# Nanobody replacements against a Paenibacillus permease

The target was a permease from Paenibacillus.

Target sequence: MKKIMKKLSFWLPLLSSFVCLYNLSGADDKNLLLFLTSPLLLWLNPQLTDLHYSMNSERAFQFILYGIHFFFWLITGFIIDWMFARYKSKNKI

Starting nanobody, numbered sequentially along the chain: EVQLVESGGGLVQPGGSLTLSCAASGFLFFLYNMAWYRQAPGKKRELVAGVFVLGGTNYMDSVKGRFTISRDNAKNSVYLQMNSLRAEDTAVYYCAAGPLAYPEPDYWGQGTLVTVSS

In silico complex, binder last:
């Protein structure tokens, strides 16, 4: 528990989950906070617009956005944690 | 208050050119997808061109190569350059703003009439 709580791969997805819950509550007007806190969502905007047009369920589409948001921050957290681990390993010699 | 104000419409001869402008206010323009729609009498409103937040564009097939959409986030403005105009391009043109990843716009302008007639 303590070791995982020092890692960004824990905190970044946790914070992403709070942003997604804020959006799910209806408080994030026009998905603004959701998109502002994920560069990947902004970059994928055209493809997501096409996907939304092809989908029959607004709820399913919204949870796709949440999945992309969470996954982006999870991967970002792992990359940063890996970089810090490599730095510490290099300096132990 | 959200406002979308179109300008630049008018009467033009076939083969002519016209530039439509849309000035936006009252919302975070740089976070919205912008588009031009048109509606001819007795027809459904149709998407003419769109420009996404990061600059990507799409066009209806009949206007590709003739129309160019662009946006200027510093001026909160979107433009439609219409070249090689045809009689079938005659319509009321509407500026529209939509949320990210949503195909249906939230905000509409009042429209500007474009008439292509000899």
């Amino acid at each position: 528990m303590k070791k995982i709580m020092k890692k960004l791969s824990f905190w970044l997805p946790l914070l992403s989950s709070f942003v997604c819950l804020y959006n799910l509550s209806g408080a994030d007007d026009k998905n603004l906070l959701l998109f502002l806190t994920s560069p990947l969502l902004l970059w994928l905007n055209p493809q997501l617009t096409d996907l939304h047009y092809s989908m029959n369920s607004e709820r399913a589409f919204q949870f796709i956005l949440y999945g992309i948001h969470f996954f982006f921050w999870l991967i970002t957290g792992f990359i940063i944690d890996w970089m810090f681990a490599r730095y510490k390993s290099k300096n132990k010699i | 208050e959200v406002q979308l104000v179109e300008s630049g419409g008018g009467l033009v001869q076939p083969g002519g050119s016209l530039t439509l402008s849309c000035a936006a206010s009252g919302f975070l323009f740089f976070l919205y997808n912008m588009a031009w729609y048109r509606q001819a009498p007795g027809k459904k409103r149709e998407l003419v061109a769109g420009v996404f937040v990061l600059g990507g564009t799409n066009y209806m097939d009949s206007v590709k190569g003739r129309f160019t959409i662009s946006r200027d986030n510093a001026k909160n403005s979107v433009y439609l350059q219409m070249n090689s105009l045809r009689a079938e391009d005659t319509a009321v043109y509407y500026c529209a703003a939509g949320p990210l990843a949503y195909p249906e716009p939230d905000y509409w302008g009042q429209g500007t009439l474009v008439t292509v007639s000899s």

All structures and effects on binding were predicted by a computer model rather than measured.

## Phe52 to Arg

The binder's Phe52, in CDR2, rested against target Pro46. With Arg in its place, the variant was predicted to bind worse than the starting sequence, which remained the parent sequence. The model could not place the variant reliably, but a flexible, charged side chain probably suited the proline ring less than an aromatic face did.

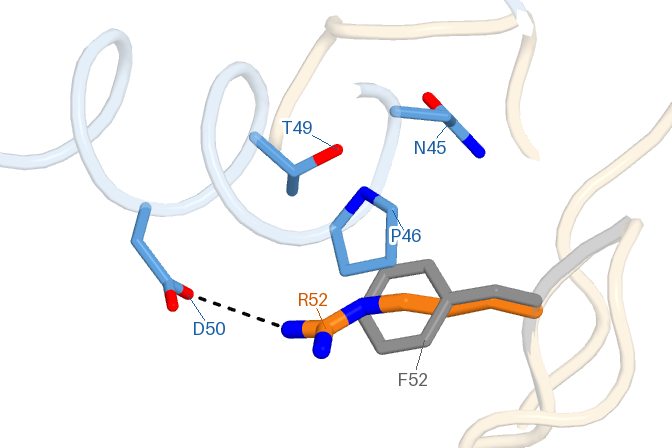
Phe52 to Arg, with the old side chain gray, the new one orange, and target Asn45, Pro46, Thr49 and Asp50 blue. The close-ups each come from a single predicted structure, whose polar contacts are dashed; some don't hold up in repeat predictions, and the text doesn't count them.

## Leu100 to Met

In CDR3, Met replaced Leu100, which touched target Phe35 and Asn45. Predicted binding was stronger, and the replacement was kept. Met100 retained both contacts and reached target Leu42, while binder Ala101 gained a backbone hydrogen bond to target Thr49. The longer, unbranched side chain likely fitted this largely nonpolar patch more fully.

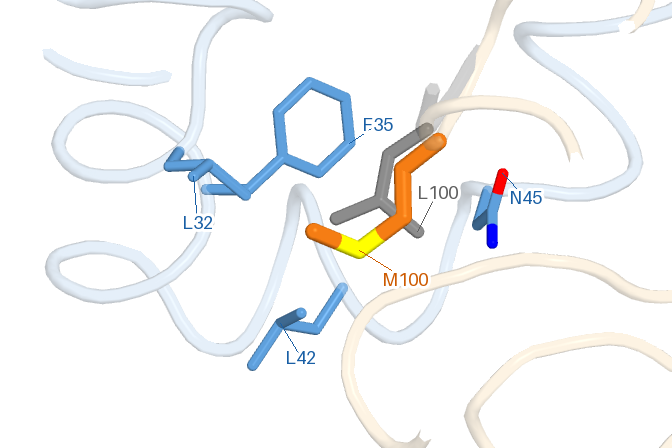
Leu100 to Met beside target Leu32, Phe35, Leu42 and Asn45.

## Leu54 to Val

Leu54 of CDR2, lying against target Leu42 and Trp43, was shortened to Val. This variant scored below the parent sequence and was dropped. Its placement was uncertain, though Val may have lacked the reach to cover these hydrophobic residues.

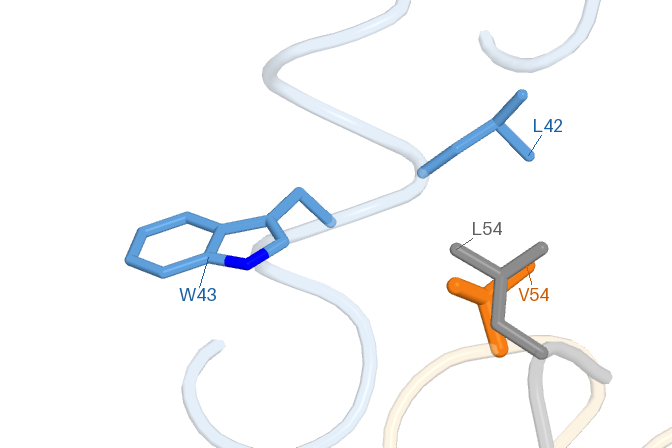
Leu54 to Val beside target Leu42 and Trp43.

## Phe52 to Ile, Tyr102 to Trp and Asp106 to Ile

Before these replacements, binder Phe52 touched target Pro46, Tyr102 met target His52 and hydrogen-bonded to Asn31, and Asp106 formed a salt bridge with target Lys30. By the model, the variant was far less likely to bind, and it was discarded. No dependable complex emerged. Ile cannot form a salt bridge, but any of the replacements could have contributed.

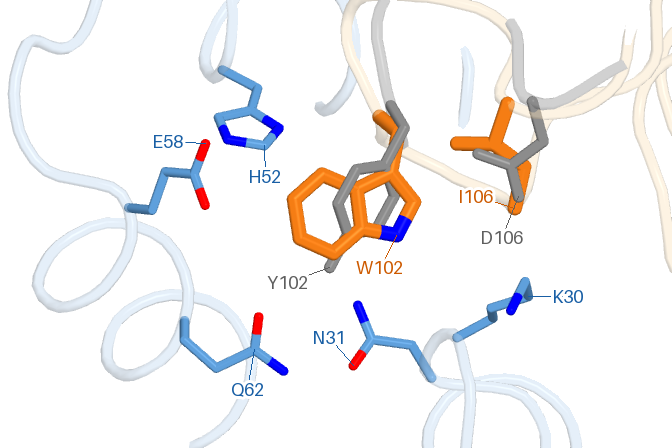
Tyr102 to Trp and Asp106 to Ile near target Lys30, Asn31 and His52.

## Leu31 to Ile, Phe52 to Pro and Ala101 to Trp

Binder Leu31, in CDR1, touched target Leu32 and Leu36, and Phe52 met target Pro46. Binder Ala101 nestled against target Phe35, Leu48 and Phe61, its backbone hydrogen-bonding to Asn45, Thr49 and His52. Predicted binding was far weaker with the replacements, so the parent sequence stayed. The binding geometry was unresolved; Trp may have crowded the site, and Pro may have distorted CDR2.

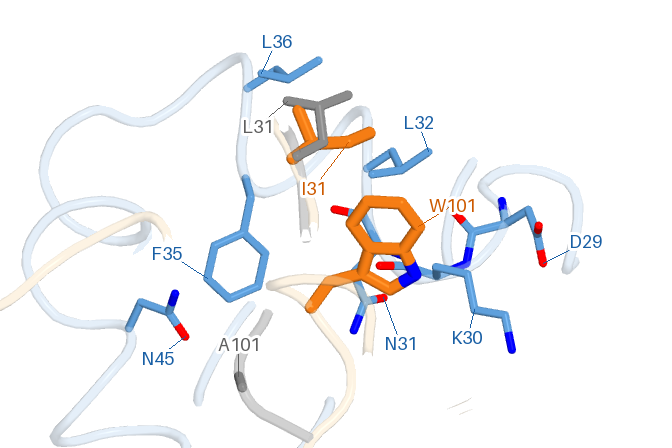
Ala101 to Trp and Leu31 to Ile, laid onto the parent sequence's pose, near target Leu32, Phe35, Leu36 and Asn45.

## Ala101 to Leu and Pro103 to Lys

This variant enlarged Ala101, beside target Phe35, Leu48 and Phe61, and replaced its CDR3 neighbor Pro103, which leaned on target His52 and Tyr53. It was predicted to bind worse and was not kept.

The binder shifted, leaving Leu101 grazing target Thr49 and Tyr53, and Lys103 just reaching target Glu58. Binder Leu47 and Phe52 gained contacts, but Leu31 lost target Leu32, and Met100 lost target Leu42 and Asn45. Added bulk or the loss of proline's rigidity may have unseated the loop.

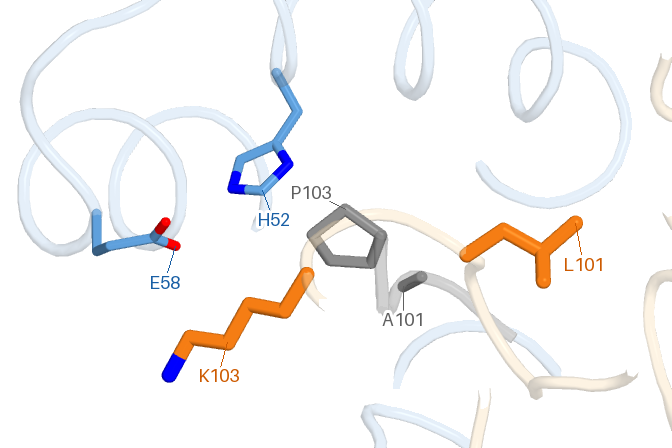
Ala101 to Leu and Pro103 to Lys, with the old binder laid onto the new pose, near target His52 and Glu58.

## Asn33 to Thr, Val53 to Tyr and Ala101 to Ser

Target Asn45 hydrogen-bonded to binder Asn33 in CDR1 and lightly met Val53 in CDR2, while binder Ala101 faced target Phe35, Leu48 and Phe61. The variant scored far below the parent sequence and was set aside. It had no trustworthy placement, so a lost Asn33 hydrogen bond was only one possible cause.

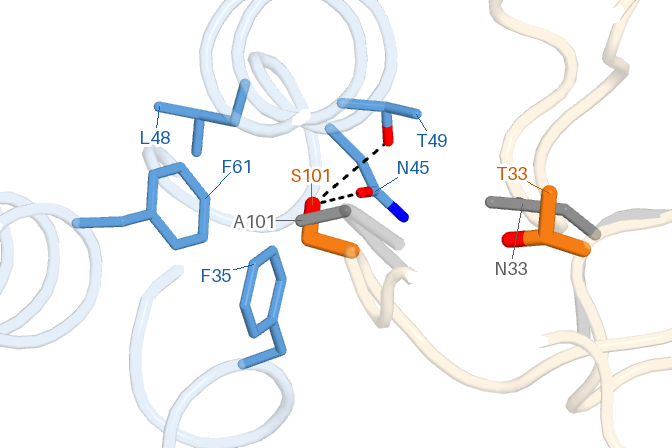
Ala101 to Ser and Asn33 to Thr near target Phe35, Asn45, Leu48 and Phe61.

## Leu31 to Pro and Leu54 to Asp

Both binder leucines covered hydrophobic target residues: Leu31 met Leu32 and Leu36, and Leu54 met Leu42 and Trp43. Replacing them made predicted binding much weaker, and neither change was retained. The model left the contacts uncertain. A charge beside nonpolar residues was plausibly costly, and Pro may have strained CDR1.

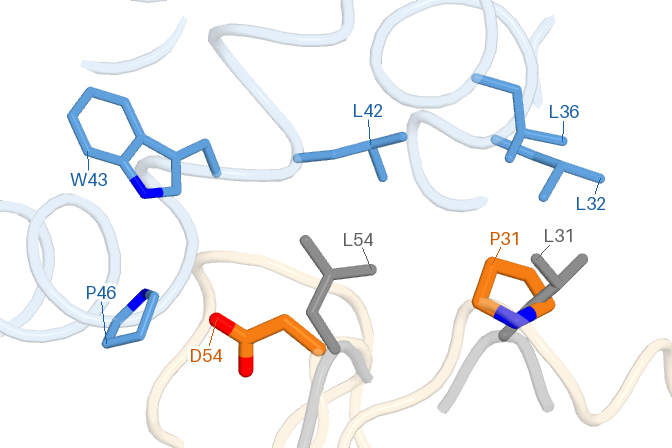
Leu31 to Pro and Leu54 to Asp near target Leu32, Leu36, Leu42 and Trp43.

## Phe52 to Ile

Here the only replacement was Ile for binder Phe52, the partner of target Pro46. The variant was predicted to bind far worse and was dropped. Although no reliable structure resulted, this replacement alone sufficed for a large loss. Hydrophobicity was apparently not enough without the flat ring.

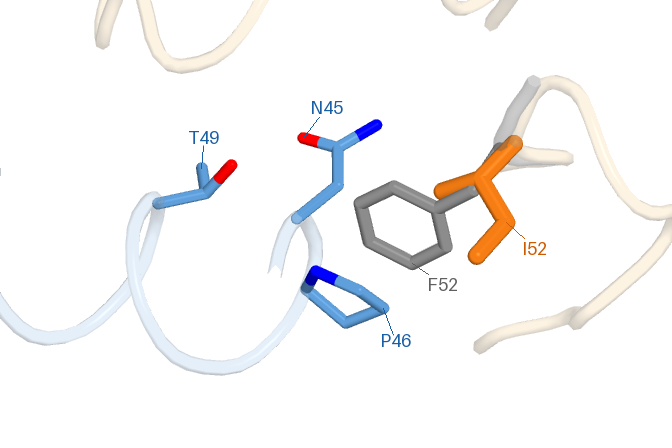
Phe52 to Ile, laid onto the parent sequence's pose, beside target Asn45, Pro46 and Thr49.

## Tyr32 to Phe and Asn58 to Arg

Tyr32 in CDR1 only brushed target Lys30, and Asn58 in CDR2 had no consistent partner. The variant scored above the parent sequence, and both replacements were carried forward. Phe32 now lay against target Lys30, and Arg58 formed a salt bridge with target Asp50. Either the closer packing or the charge pairing could have supplied the gain.

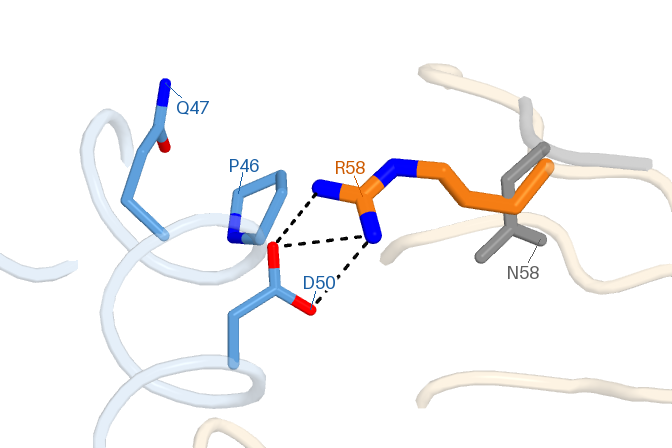
Asn58 to Arg near target Pro46, Gln47 and Asp50.

## Ala101 to Gly

Gly removed the methyl group with which binder Ala101 met target Phe35, Leu48 and Phe61. Predicted binding was about unchanged, and the parent sequence kept Ala. The nonpolar contacts disappeared, but backbone hydrogen bonds to target Asn45, Thr49 and His52 persisted, suggesting that the backbone mattered most here.

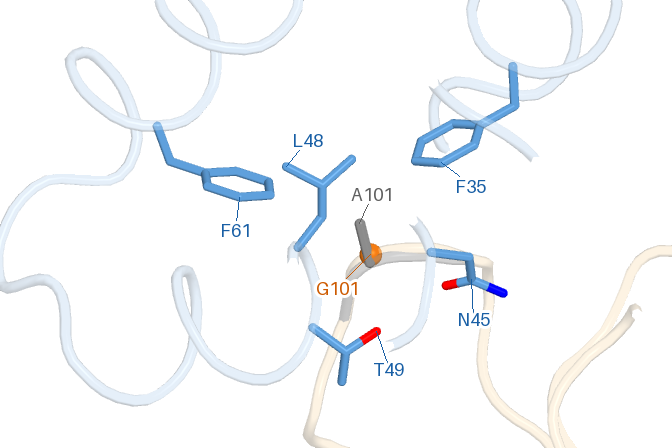
Ala101 to Gly among target Phe35, Asn45, Leu48, Thr49 and Phe61.

## Arg58 to Tyr, Tyr102 to Arg and Tyr107 to Phe

In the parent sequence, Arg58 paired with target Asp50, Tyr102 rested on target His52, and Tyr107 in CDR3 skimmed target Lys30. The model rated the variant far less likely to bind, and it was discarded. Its position was unclear. Losing the salt bridge may have hurt, although that effect was not isolated.

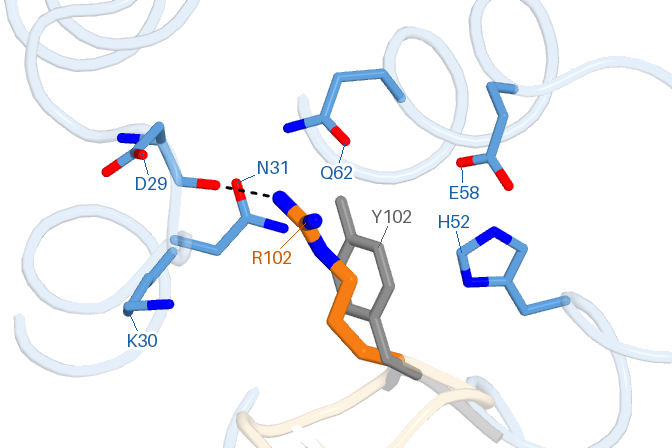
Tyr102 to Arg near target Lys30, Asn31, His52 and Gln62.

## Pro103 to Gly and Tyr107 to Leu

Binder Pro103 sat against target Thr49, His52 and Tyr53, whereas Tyr107 hardly reached target Lys30. Together the replacements scored far below the parent sequence, which was retained. Gly103 made only glancing contact with target Thr49 and Tyr53, and Leu107 had no regular partner. Removing the proline ring probably cost packing and loop rigidity, though Leu107 may also have contributed.

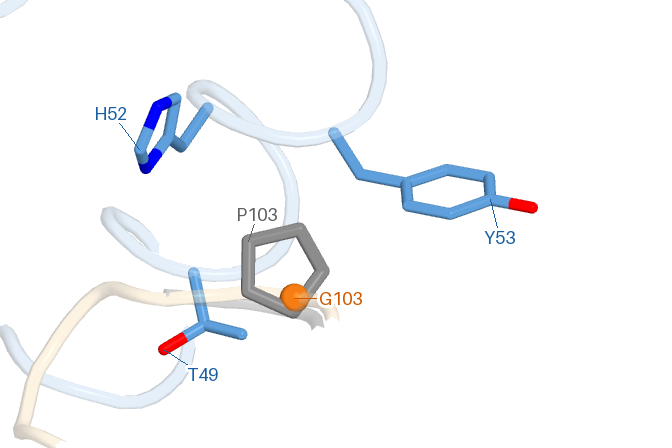
Pro103 to Gly beside target Thr49, His52 and Tyr53.

## Leu54 to Gly

Gly removed the side chain of binder Leu54, then in contact with target Leu42. Predicted binding was far weaker, so Leu stayed. Gly54 made no lasting contact. Alongside the smaller loss with Val, this suggested a need for nonpolar reach.

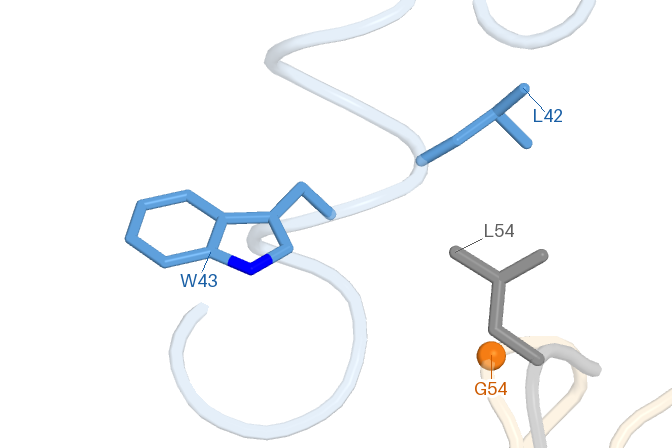
Leu54 to Gly beside target Leu42 and Trp43.

## Leu31 to Gly

Binder Leu31, which covered target Leu32 and Leu36, was reduced to Gly. The variant was predicted to bind better and became the parent sequence. Gly31 only grazed target Leu32, but binder Leu28 now met that residue, and binder Phe30 met target Leu36. Glycine's small size and flexibility may have let CDR1 settle with these neighbors on the hydrophobic patch.

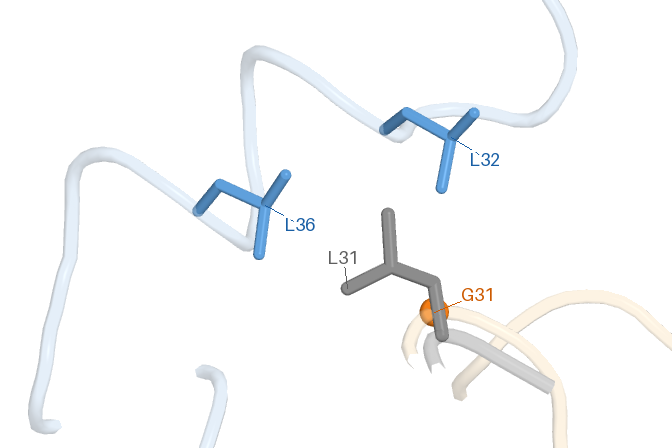
Leu31 to Gly beside target Leu32 and Leu36.

## Phe52 to Ser

Small, polar Ser replaced binder Phe52 opposite target Pro46. By the model, this variant was much less likely to bind, and Phe was retained. No convincing arrangement was found. As with Arg and Ile, the likely cost was the aromatic surface against the proline.

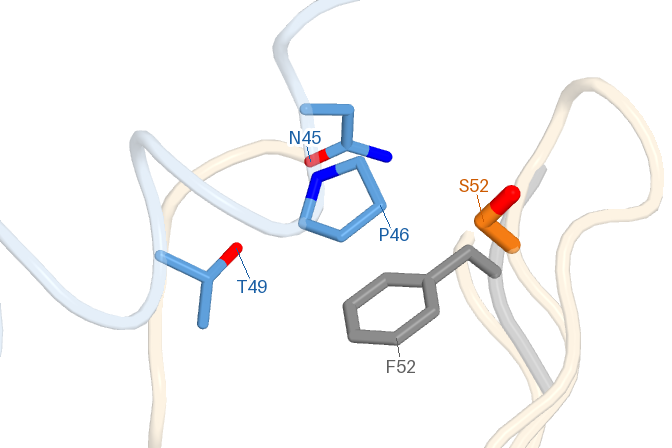
Phe52 to Ser beside target Asn45, Pro46 and Thr49.

## Asn33 to Ser and Arg58 to Val

Binder Asn33 hydrogen-bonded to target Asn45, and Arg58 paired with target Asp50. The variant scored far below the parent sequence and was abandoned. Its contacts could not be assigned, but Val cannot pair with a charge, and Ser may have been too short for the hydrogen bond.

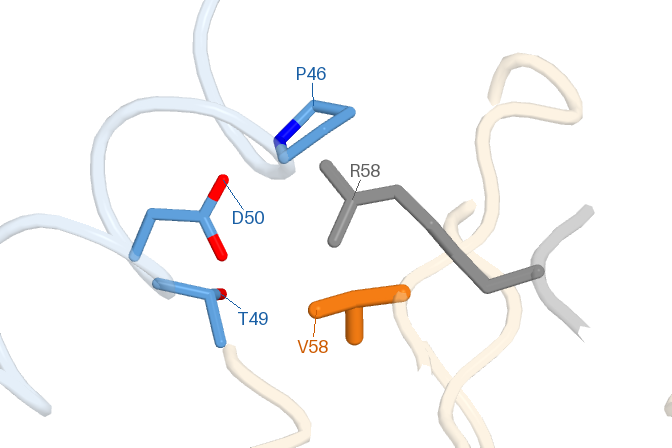
Arg58 to Val near target Pro46, Thr49 and Asp50.

## Gly56 to Val, Ala101 to Gly and Tyr102 to Ser

Gly56 in CDR2 had no stable contact, and binder Ala101 faced target Phe35, Leu48 and Phe61. Binder Tyr102 touched target His52 and hydrogen-bonded to Asn31 and Gln62. Predicted binding was stronger, and all three replacements were kept.

Val56 now pressed against target Pro46, Gly101 kept backbone hydrogen bonds to target Asn45 and His52, and Ser102 lightly touched target Thr49 and His52. Binder Met100 also reached target Leu36. The added nonpolar contacts may have outweighed those lost. Gly101 alone had been about neutral earlier, but the individual contributions here were not separated.

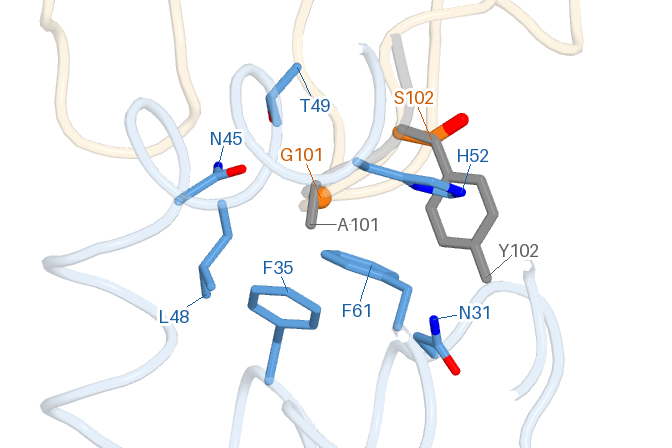
Ala101 to Gly and Tyr102 to Ser near target Asn31, Phe35, Asn45, Thr49 and His52.

## The final design and what the predictions favored

That variant was the best overall and was predicted to bind far better than the start, with a confidently modelled interface. It carried Leu31 to Gly, Tyr32 to Phe, Gly56 to Val, Asn58 to Arg, Leu100 to Met, Ala101 to Gly and Tyr102 to Ser.

Final sequence: EVQLVESGGGLVQPGGSLTLSCAASGFLFFGFNMAWYRQAPGKKRELVAGVFVLGVTRYMDSVKGRFTISRDNAKNSVYLQMNSLRAEDTAVYYCAAGPMGSPEPDYWGQGTLVTVSS

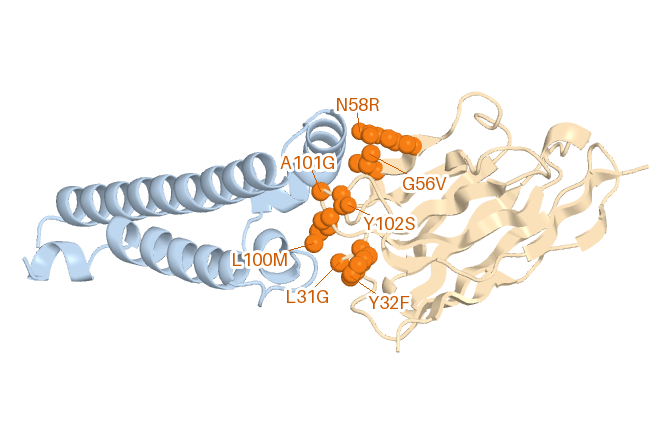
The whole final complex, with the target pale blue, the binder pale orange and side chains that differ from the start as orange spheres.

The predictions favored nonpolar side chains shaped to the target's helical surface. In CDR2, these were aromatic Phe52 and Val56 at target Pro46, and Leu54 reaching target Leu42. In CDR3, flexible Met100 spanned target Phe35, Leu36 and Leu42, and rigid Pro103 met target Thr49, His52 and Tyr53. In CDR1, Gly31 was favored, with Phe30 covering target Leu36 and Phe32 joining Pro99 of CDR3 at target Lys30.

The favored polar contacts were hydrogen bonds from binder Asn33 to target Asn45 and from the backbone of a tiny residue, Ala or Gly, at binder position 101 to target Asn45 and His52. Complementary charges paired binder Arg58 with target Asp50 and binder Asp106 with target Lys30.

The predictions argued most directly against replacing binder Phe52 or shortening Leu54. They also disfavored bulk at position 101, charge at 54, and the loss of Asn33, Arg58, Pro103 or Asp106, although that evidence came only from combined replacements.